# Shaping a minibinder against a Bacteroidales lipocalin

The surface that this binder covers lies on a lipocalin family protein from Bacteroidales, where strands and neighboring loops present a mix of nonpolar and polar groups. The binder, a helical protein of 84 residues, faces it with helices 1 and 2.

Target sequence: MKKRNYLIGFILVLLVSCICKEPTEPVVVEDDQIVGTWYIHDYTISNVSVFAIQQCDVGSWIELKADNTMQALIKCNTPPESEGTWSREGDVINIDADKLFNVNKALLSRIDNQGTVLLLTDEELQFEFAAYTTLNIKLMVKVFLSRTPLETVE

Starting binder: DFKERLGIIAVKLLRTMNKAGMSQDASEDAQAKVVKEMKKAVKKVTDDSLSDDEKRAHVAKFAKTGKKIVKKAIKEYKEALAAQ

This is the structural model for those sequences.
């Protein structure tokens, strides 16, 4: 109970996203509900909830733009800014962004570019993708995002 | 799946260091030690000659050793902060 009251947005080291760019020519996603800015609220690794307590992790976001470009600000990264592209067909999403290897040091080495959209509403976005440890152990990561920034969980 | 359990334990160990206030850079040496111990455990849990009980024992050994690594790292981190 108290954990949810103090749930401050964890920065998903994985979310910044070692996803490589692939130029595909989708023109339009103006009607796509996923377009816009999404603030990171939490993530789970193999259904284990993760808490960020590093002081730099609150307020991180991803912006998926209608022209299939994207930007992200992941505050624990150096640099925190990331750019890339995205695409989606049904529940399958691809995110290809500049890598921020500072967050993939001893434990996590890479993540897949392709994931699955698990939930998409006007306010919430959840997607899932595989991440791999430096020992190639596959773990499933779910990302929980919202239109509302986490820092003001009220 | 024993390998997945090892990965989850490693993530929980990382989370413990983050909760203690250690940055990713400050915890880097401890993370490397945890990964080294995880490698030993992976070799055991993927050894088909071992029973499930034996594999569970190796998972538990990794968890205990990993906790000791993290506890030491947190202690040293807090001592370094106090010396500033």
């Amino acid at each position: 109970m108290k954990k949810r009251n103090y749930l401050i947005g964890f920065i998903l080291v994985l979310l910044v996203s070692c996803i490589c760019k692939e130029p595909t020519e989708p023109v339009v996603v103006e009607d796509d509900q996923i377009v816009g800015t999404w603030y990171i609220h939490d993530y789970t690794i193999s259904n284990v909830s993760v808490f960020a307590i590093q002081q730099c992790d609150v307020g991180s976001w991803i912006e998926l733009k209608a022209d299939n470009t994207m930007q992200a600000l992941i505050k624990c990264n150096t640099p925190p800014e990331s750019e890339g592209t995205w695409s989606r067909e049904g529940d399958v999403i691809n995110i290809d962004a500049d890598k921020l290897f500072n967050v993939n040091k001893a434990l996590l080495s890479r993540i897949d570019n392709q994931g699955t959209v698990l939930l998409l509403t006007d306010e919430e976005l959840q997607f899932e993708f595989a991440a791999y440890t430096t020992l190639n152990i596959k773990l499933m990561v779910k990302v929980f995002l919202s239109r509302t920034p986490l820092e003001t969980v009220e | 799946d024993f390998k997945e359990r090892l990965g989850i334990i490693a993530v929980k160990l990382l989370r413990t260091m983050n909760k203690a206030g250690m940055s990713q850079d400050a915890s880097e040496d401890a993370q490397a030690k945890v990964v080294k111990e995880m490698k030993k455990a992976v070799k055991k849990v993927t050894d088909d000659s071992l029973s499930d009980d034996e594999k569970r024992a190796h998972v538990a050994k990794f968890a205990k050793t990993g906790k000791k690594i993290v506890k030491k790292a947190i202690k040293e981190y807090k001592e370094a902060l106090a010396a500033q």

All structures and outcomes here are computational predictions, untested by experiment. Each candidate is made from the baseline, the best design so far, and compared with it. Mutations are always in the binder.

## 1. G7I and A32G

Gly7 grazes target Ile137 and Leu139, and Ala32 grazes target Ala106. What happens when the first grows and the second shrinks?

Prediction: The candidate is predicted to bind worse, and no reliable complex emerges. Isoleucine may crowd the strands, or glycine may loosen helix 2.

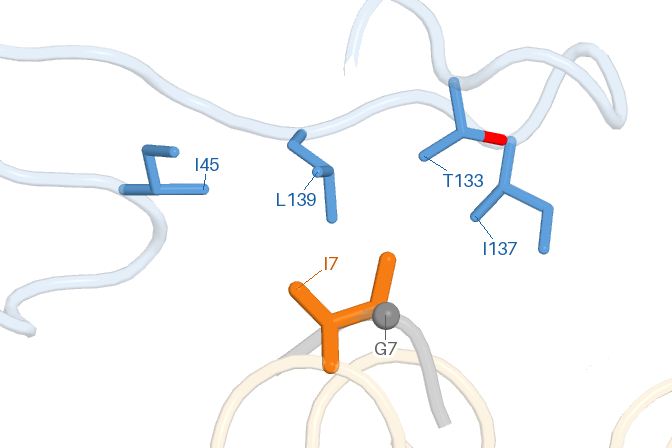
G7I beside target Ile137 and Leu139, with the old side chain gray, the new one orange and target residues blue. Only one of the repeated predictions is pictured each time, with dashes for its possible hydrogen bonds; some don't hold up in repeat predictions, and the text doesn't count them.

## 2. A10F and K39R

Ala10 lightly contacts target Leu107, while Lys39 rests against target Leu135. How do phenylalanine and arginine fare here?

Prediction: The pair is computed to be unfavorable. The binder's placement becomes uncertain, so contacts cannot show which mutation is responsible.

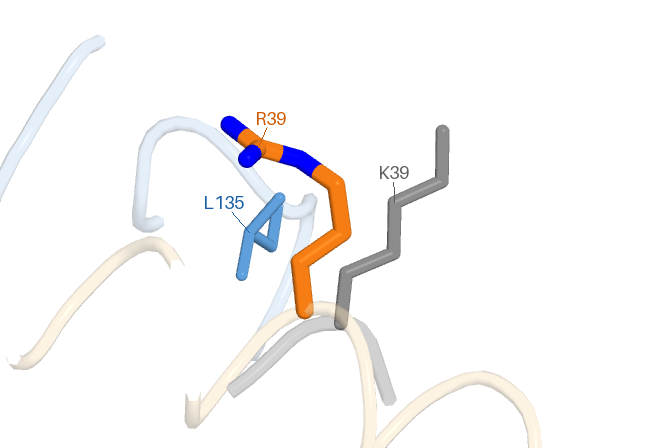
K39R beside target Leu135.

## 3. G7A, Q24N and S27K

Gly7 grazes target Ile137 and Leu139, Gln24 skims target Gln54 and the Asn102 to Lys105 loop, and Ser27 has no lasting partner. What does changing all three do?

Prediction: This candidate is predicted to bind far better and becomes the baseline. The binder shifts, and Ala7 nestles against target Ile137 and Leu139. Asn24 hydrogen bonds to the target's Cys76 backbone and to its Asn102, while the Lys27 backbone bonds to target Asn104. Binder Lys3, Leu14 and Arg15 also gain packing. A methyl group filling a gap and a shorter amide suiting the loops are plausible reasons, but their contributions cannot be separated.

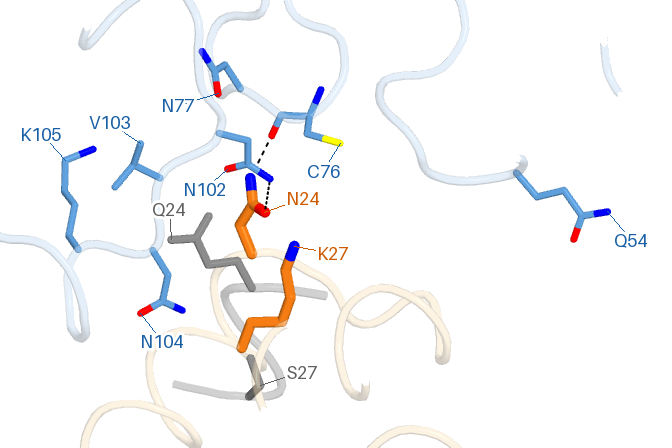
Q24N and S27K near target Cys76, Asn102 and Asn104.

## 4. K27M and V42I

The Lys27 backbone bonds to target Asn104, and Val42 just reaches target Leu135 and Ile137. What follows from making both more hydrophobic?

Prediction: Binding is predicted to be far worse, with no dependable placement. The lysine side chain may matter, or isoleucine may fit poorly.

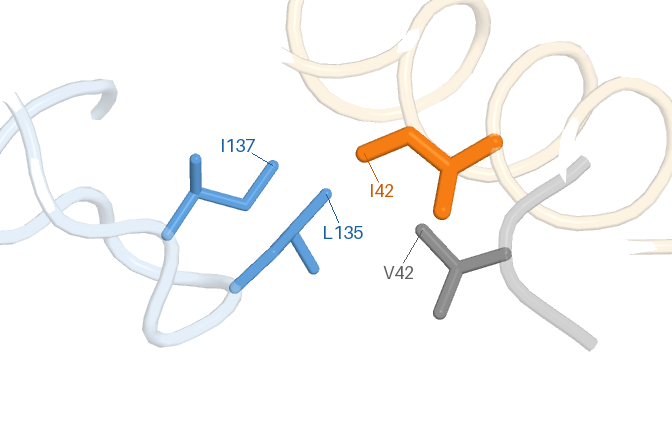
V42I near target Leu135 and Ile137.

## 5. R15K and V35F

Arg15 lies against target Val48 and Ser49, bonding to the latter's backbone, and Val35 meets target Leu107. Can lysine and phenylalanine take their places?

Prediction: Together they are computed to be strongly unfavorable. Lys15 only brushes arginine's partners, and Phe35 lies on target Ala106, Thr134 and Leu135. Some contacts form elsewhere, but binder Lys3, Lys12 and Leu14 lose earlier ones. Positive charge alone may not replace arginine, and the ring may disturb the fit.

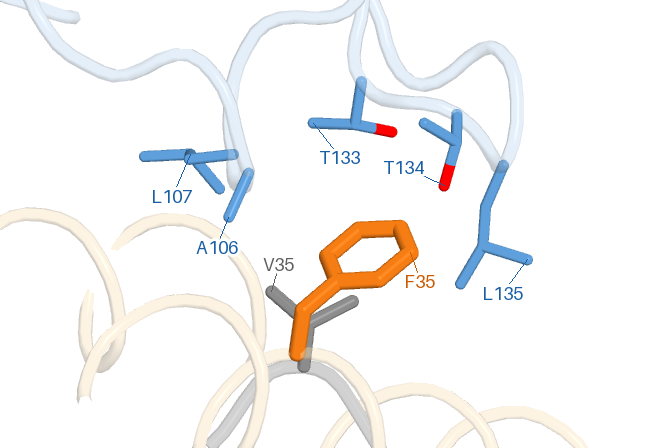
V35F among target Ala106, Leu107, Thr134 and Leu135.

## 6. N24Y and K27L

Asn24 hydrogen bonds to target Cys76 and Asn102, and the Lys27 backbone to target Asn104. How do these loops receive tyrosine and leucine?

Prediction: The candidate is predicted to bind much worse. Tyr24 merely skims target Asn102 and Val103, as Leu27 does target Asn104. The hydrogen bonds seem to be lost with little packing in return.

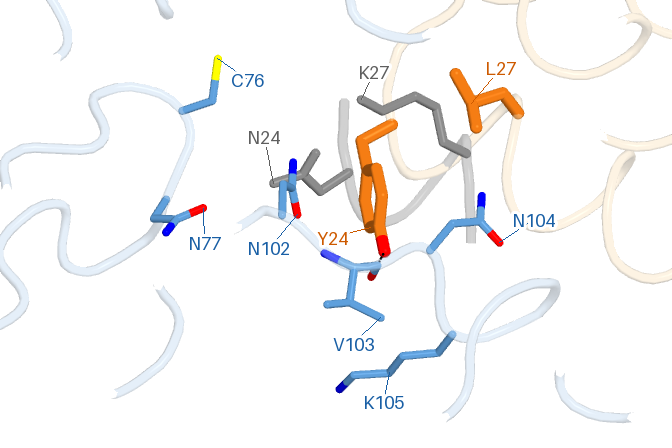
N24Y and K27L near target Cys76, Asn102 and Asn104.

## 7. K27N and E28K

Next to Lys27 and its backbone bond to target Asn104, Glu28 leans on that same asparagine and bonds to the target's Lys105 backbone. What if one charge is removed and the other reversed?

Prediction: This is computed to be highly unfavorable. Neither new residue keeps a steady contact, and Leu14 leaves target Asn104. Unlike glutamate, a lysine side chain cannot accept a hydrogen bond, which may explain part of the loss.

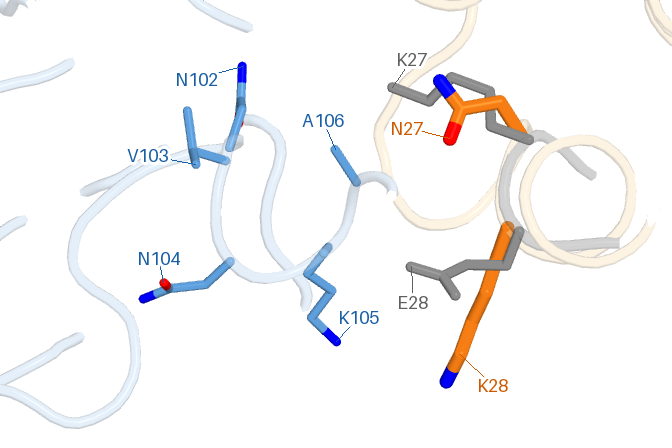
E28K and K27N beside target Asn104 and Lys105.

## 8. K12V and L14F

Lys12 rests on target Val48, and Leu14 on target Asn104. What comes of shortening the first and enlarging the second?

Prediction: Far worse binding is predicted. Phe14 reaches target Leu107 as well as Asn104, but Val12 has no stable partner. The binder moves, costing Arg15, Asn18 and Val35 contacts, so the ring's local gain may come at the expense of the wider fit.

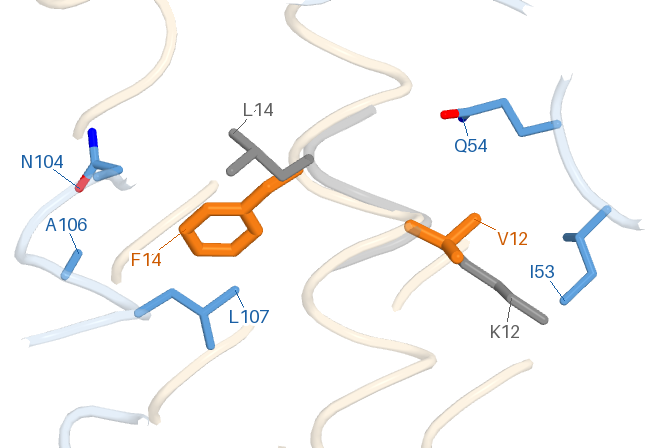
L14F and K12V with target Asn104 and Leu107, the old binder superimposed on the new pose.

## 9. A10V, N18R and E28H

Ala10 grazes target Leu107, Asn18 bonds to the target's Val50 backbone, and Glu28 engages target Asn104 and Lys105. How do three bulkier residues fare?

Prediction: The set is computed to be very unfavorable and yields no trustworthy complex. Replacing residues that bond to the target backbone is a possible cause.

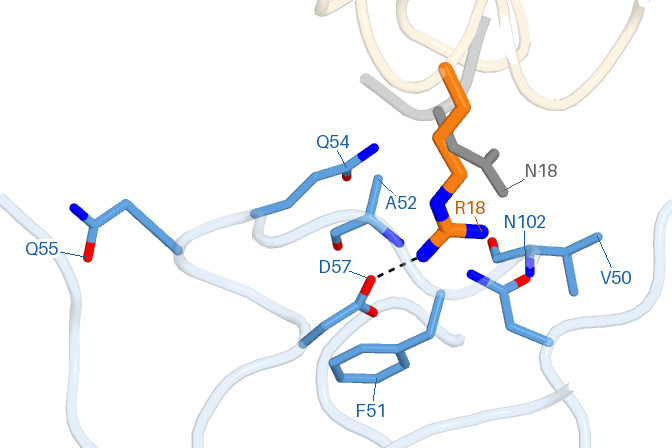
N18R near target Val50, Ala52 and Gln54.

## 10. T16D

Thr16, on helix 1, has no regular contact with the target. Does a negative charge here matter?

Prediction: Predicted binding is essentially unchanged, and the baseline keeps threonine. Asp16 also finds no partner, which probably explains the tolerance.

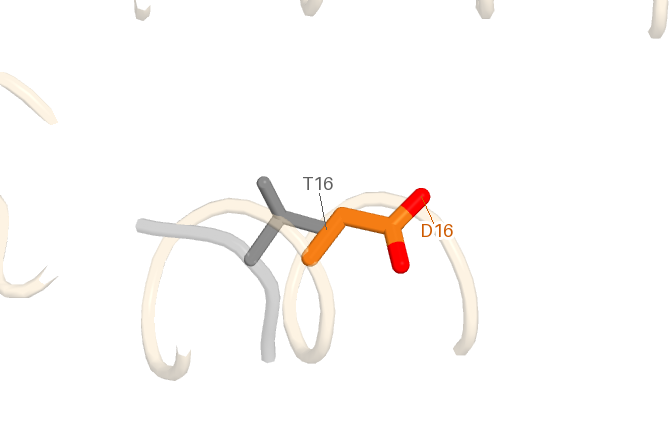
T16D, with no target residue near enough to draw.

## 11. R15H

Arg15 lies along target Val48 and Ser49 and bonds to the Ser49 backbone. What does histidine do in its place?

Prediction: It is predicted to bind far worse. His15 settles on target Val50 instead, while Val11 loses target Val48 and Asn18 loses its bond to target Val50. Arginine's reach and hydrogen bond donors appear to keep this loop aligned with helix 1.

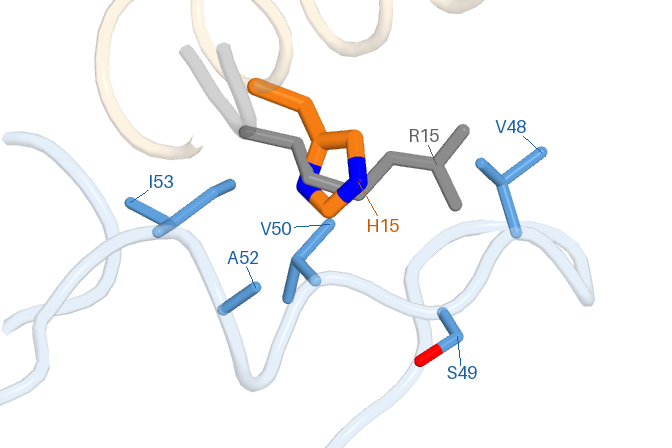
R15H beside target Val48, Ser49 and Val50.

## 12. K61E

Lys61 sits on helix 3, without a lasting target contact. What does reversing its charge do?

Prediction: The mutation is computed to be favorable and joins the baseline. Glu61 has no steady partner either, so contacts do not explain the gain.

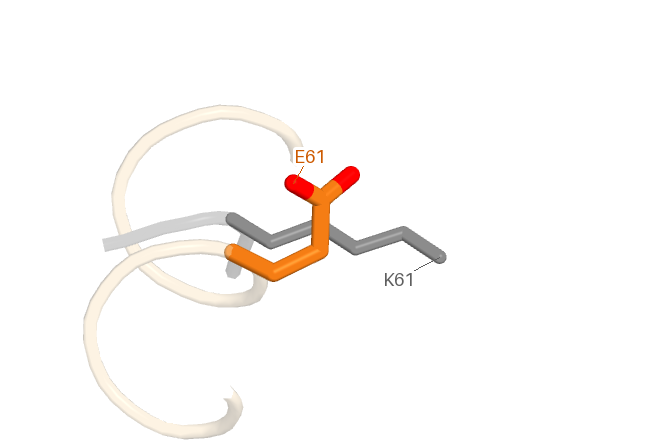
K61E, with no target residue within drawing distance.

## 13. M22Q

Met22, in the loop between helices 1 and 2, bonds through its backbone to target Gln54. Does its side chain matter?

Prediction: With glutamine, the design is predicted to bind much worse. The bond disappears and the binder shifts, so that Met38 and Val42 gain contacts while Leu14, Arg15 and Asn18 lose some. Methionine may help shape the turn that positions both helices.

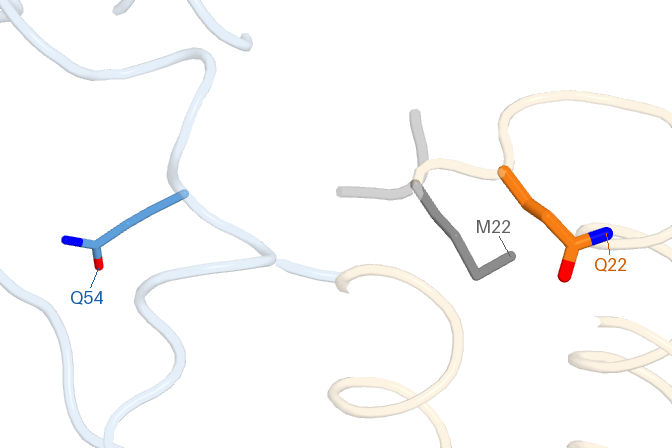
M22Q beside target Gln54.

## 14. V35Q

Val35 sits against target Leu107. How does a longer, polar side chain suit this spot?

Prediction: The exchange is computed to be strongly unfavorable. Gln35 hydrogen bonds to target Thr134, but Glu28 loses its bond to target Lys105 and Gln31 leaves target Asn104. As with Phe35 earlier, extra bulk may unsettle neighboring contacts.

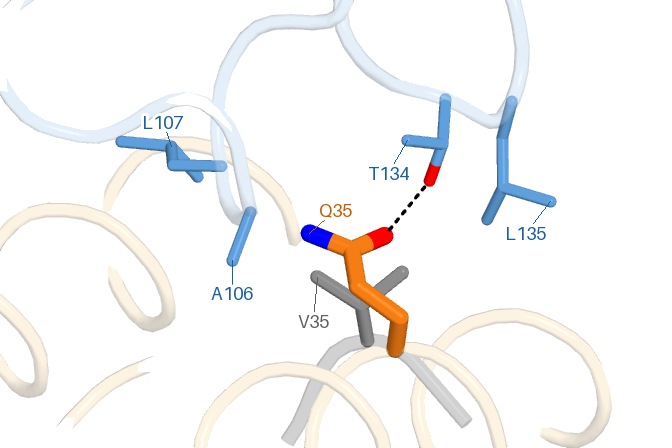
V35Q near target Leu107 and Thr134.

## 15. L14E and K39V

Leu14 now contacts target Val50 and Asn104, and Lys39 lies on target Leu135. What happens with glutamate and valine?

Prediction: The candidate is predicted to bind far worse and cannot be placed reliably. Burying a charge at position 14 could be costly, and valine may lack lysine's reach.

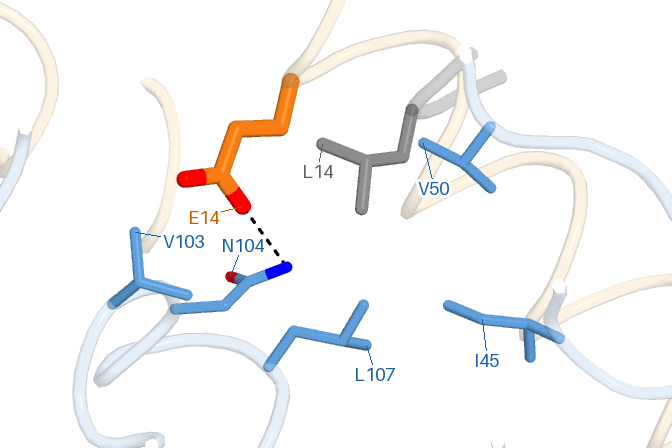
L14E among target Val50, Asn104 and Leu107.

## 16. E4I and N18D

Glu4 brushes target Ser46 and Ile137. Asn18 bonds to the target's Val50 backbone and rests on its Ala52. What do isoleucine and aspartate bring?

Prediction: They are computed to be highly unfavorable, leaving the binding geometry unresolved. Aspartate resembles asparagine in shape but lacks its hydrogen bond donor, a plausible cause, although E4I may contribute.

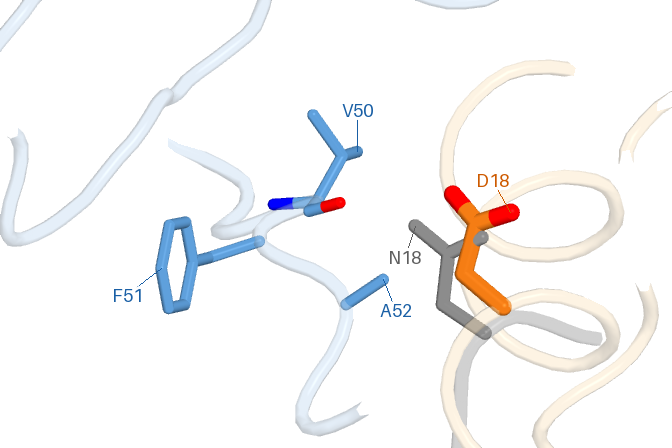
N18D near target Val50 and Ala52, with the variant superimposed on the earlier design's pose.

## 17. E4H and Q31M

Glu4 lightly touches target Ser46 and Ile137, while Gln31 lies against target Asn104, Ala106 and Leu107. How do histidine and methionine compare?

Prediction: This candidate is predicted to bind better, and both mutations enter the baseline. His4 additionally brushes target Lys138 and Leu139. Met31 keeps glutamine's partners, though Val35 loses target Leu107. A flexible, nonpolar chain may suit the target's alanine and leucine better than an amide does, but either mutation could supply the gain.

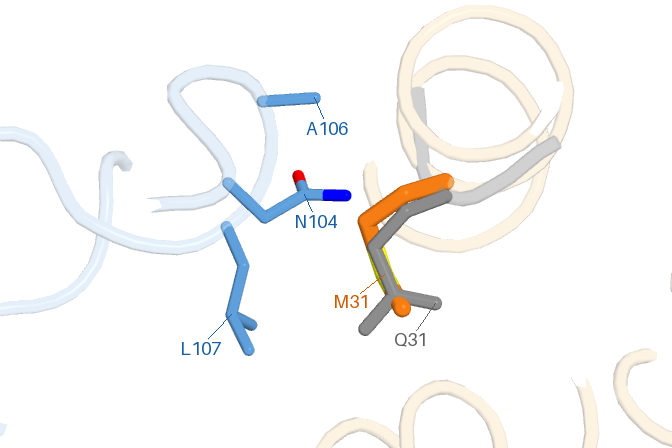
Q31M against target Asn104, Ala106 and Leu107.

## 18. I8S, A10L and E28R

Ile8 rests on target Ser46, Ala10 grazes target Leu107, and Glu28 bonds to the target's Lys105 backbone. What results from replacing them together?

Prediction: Much worse binding is predicted, without a credible arrangement of the complex. Lost packing at position 8, crowding at 10 or the reversed charge at 28 could each be responsible.

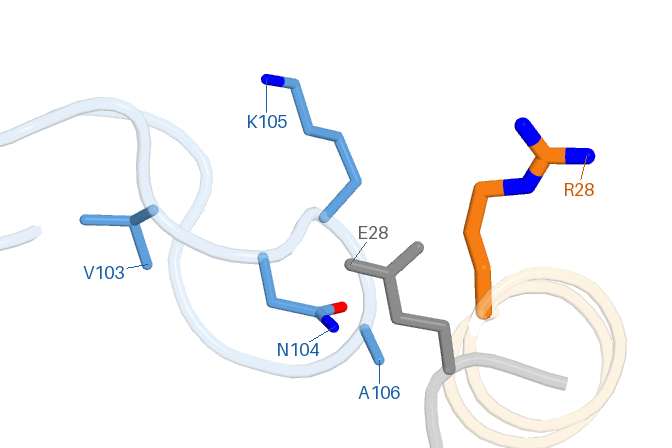
E28R near target Asn104 and Lys105.

## 19. A7Y

Ala7 sits against target Ile137 and Leu139. What does an aromatic ring do on this nonpolar patch?

Prediction: Tyrosine is computed to be very unfavorable, and the binder has no clear placement. The space probably fits little more than a methyl group, consistent with the earlier candidate carrying Ile7.

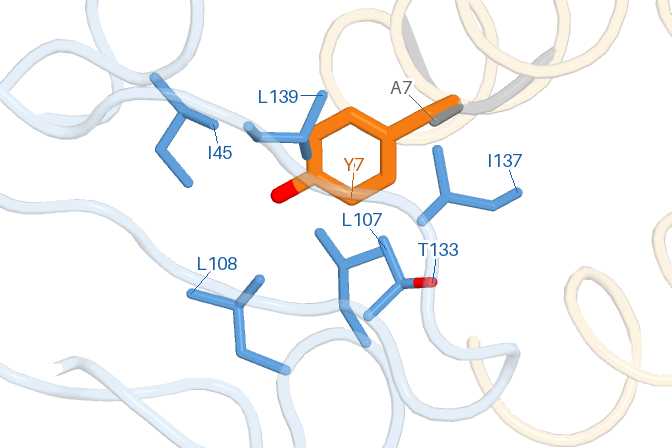
A7Y near target Ile45, Ile137 and Leu139, with the variant overlaid on the earlier design's pose.

## The final design

Candidate 17 is the best overall. It carries E4H, G7A, Q24N, S27K, Q31M and K61E, and is predicted to bind far better than the start, with a confidently modelled interface.

Final binder: DFKHRLAIIAVKLLRTMNKAGMSNDAKEDAMAKVVKEMKKAVKKVTDDSLSDDEKRAHVAEFAKTGKKIVKKAIKEYKEALAAQ

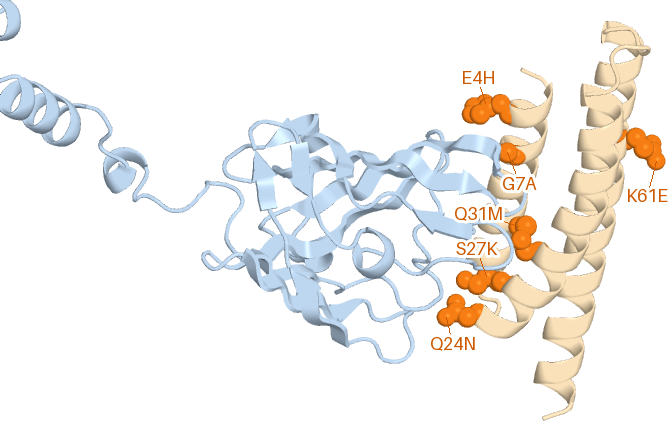
The final complex, with the target pale blue, the binder pale orange and side chains that differ from the start as orange spheres.

## What this target wants from a binder

On helix 1, the predictions favor a small alanine at position 7 against target Ile137 and Leu139, with nonpolar Ile8, Val11 and Leu14 extending the contact face. Along the target loop from Val48 to Ala52, they favor a long arginine at 15 and a neutral amide at 18 that bonds to the backbone.

On helix 2, the favored pattern begins with polar residues: in the final model Asn24 bonds to the target's Cys76 backbone, Lys27 to its Gln55, and Glu28 to its Lys105 backbone. Packing then takes over, with Met31 on target Asn104, Ala106 and Leu107, and a compact Val35 joining Met38 and Lys39 on target Leu135. Methionine is preferred to glutamine in the binder's turn at 22, and glutamate to lysine at 61.

The predictions argue against bulk at binder positions 7 and 35 and against shortening Arg15. Candidates with larger residues at 10, acids at 14 or 18, or positive charge at 28 also fare poorly, though those mutations always come with others. A new contact is best judged alongside what it displaces elsewhere in the interface.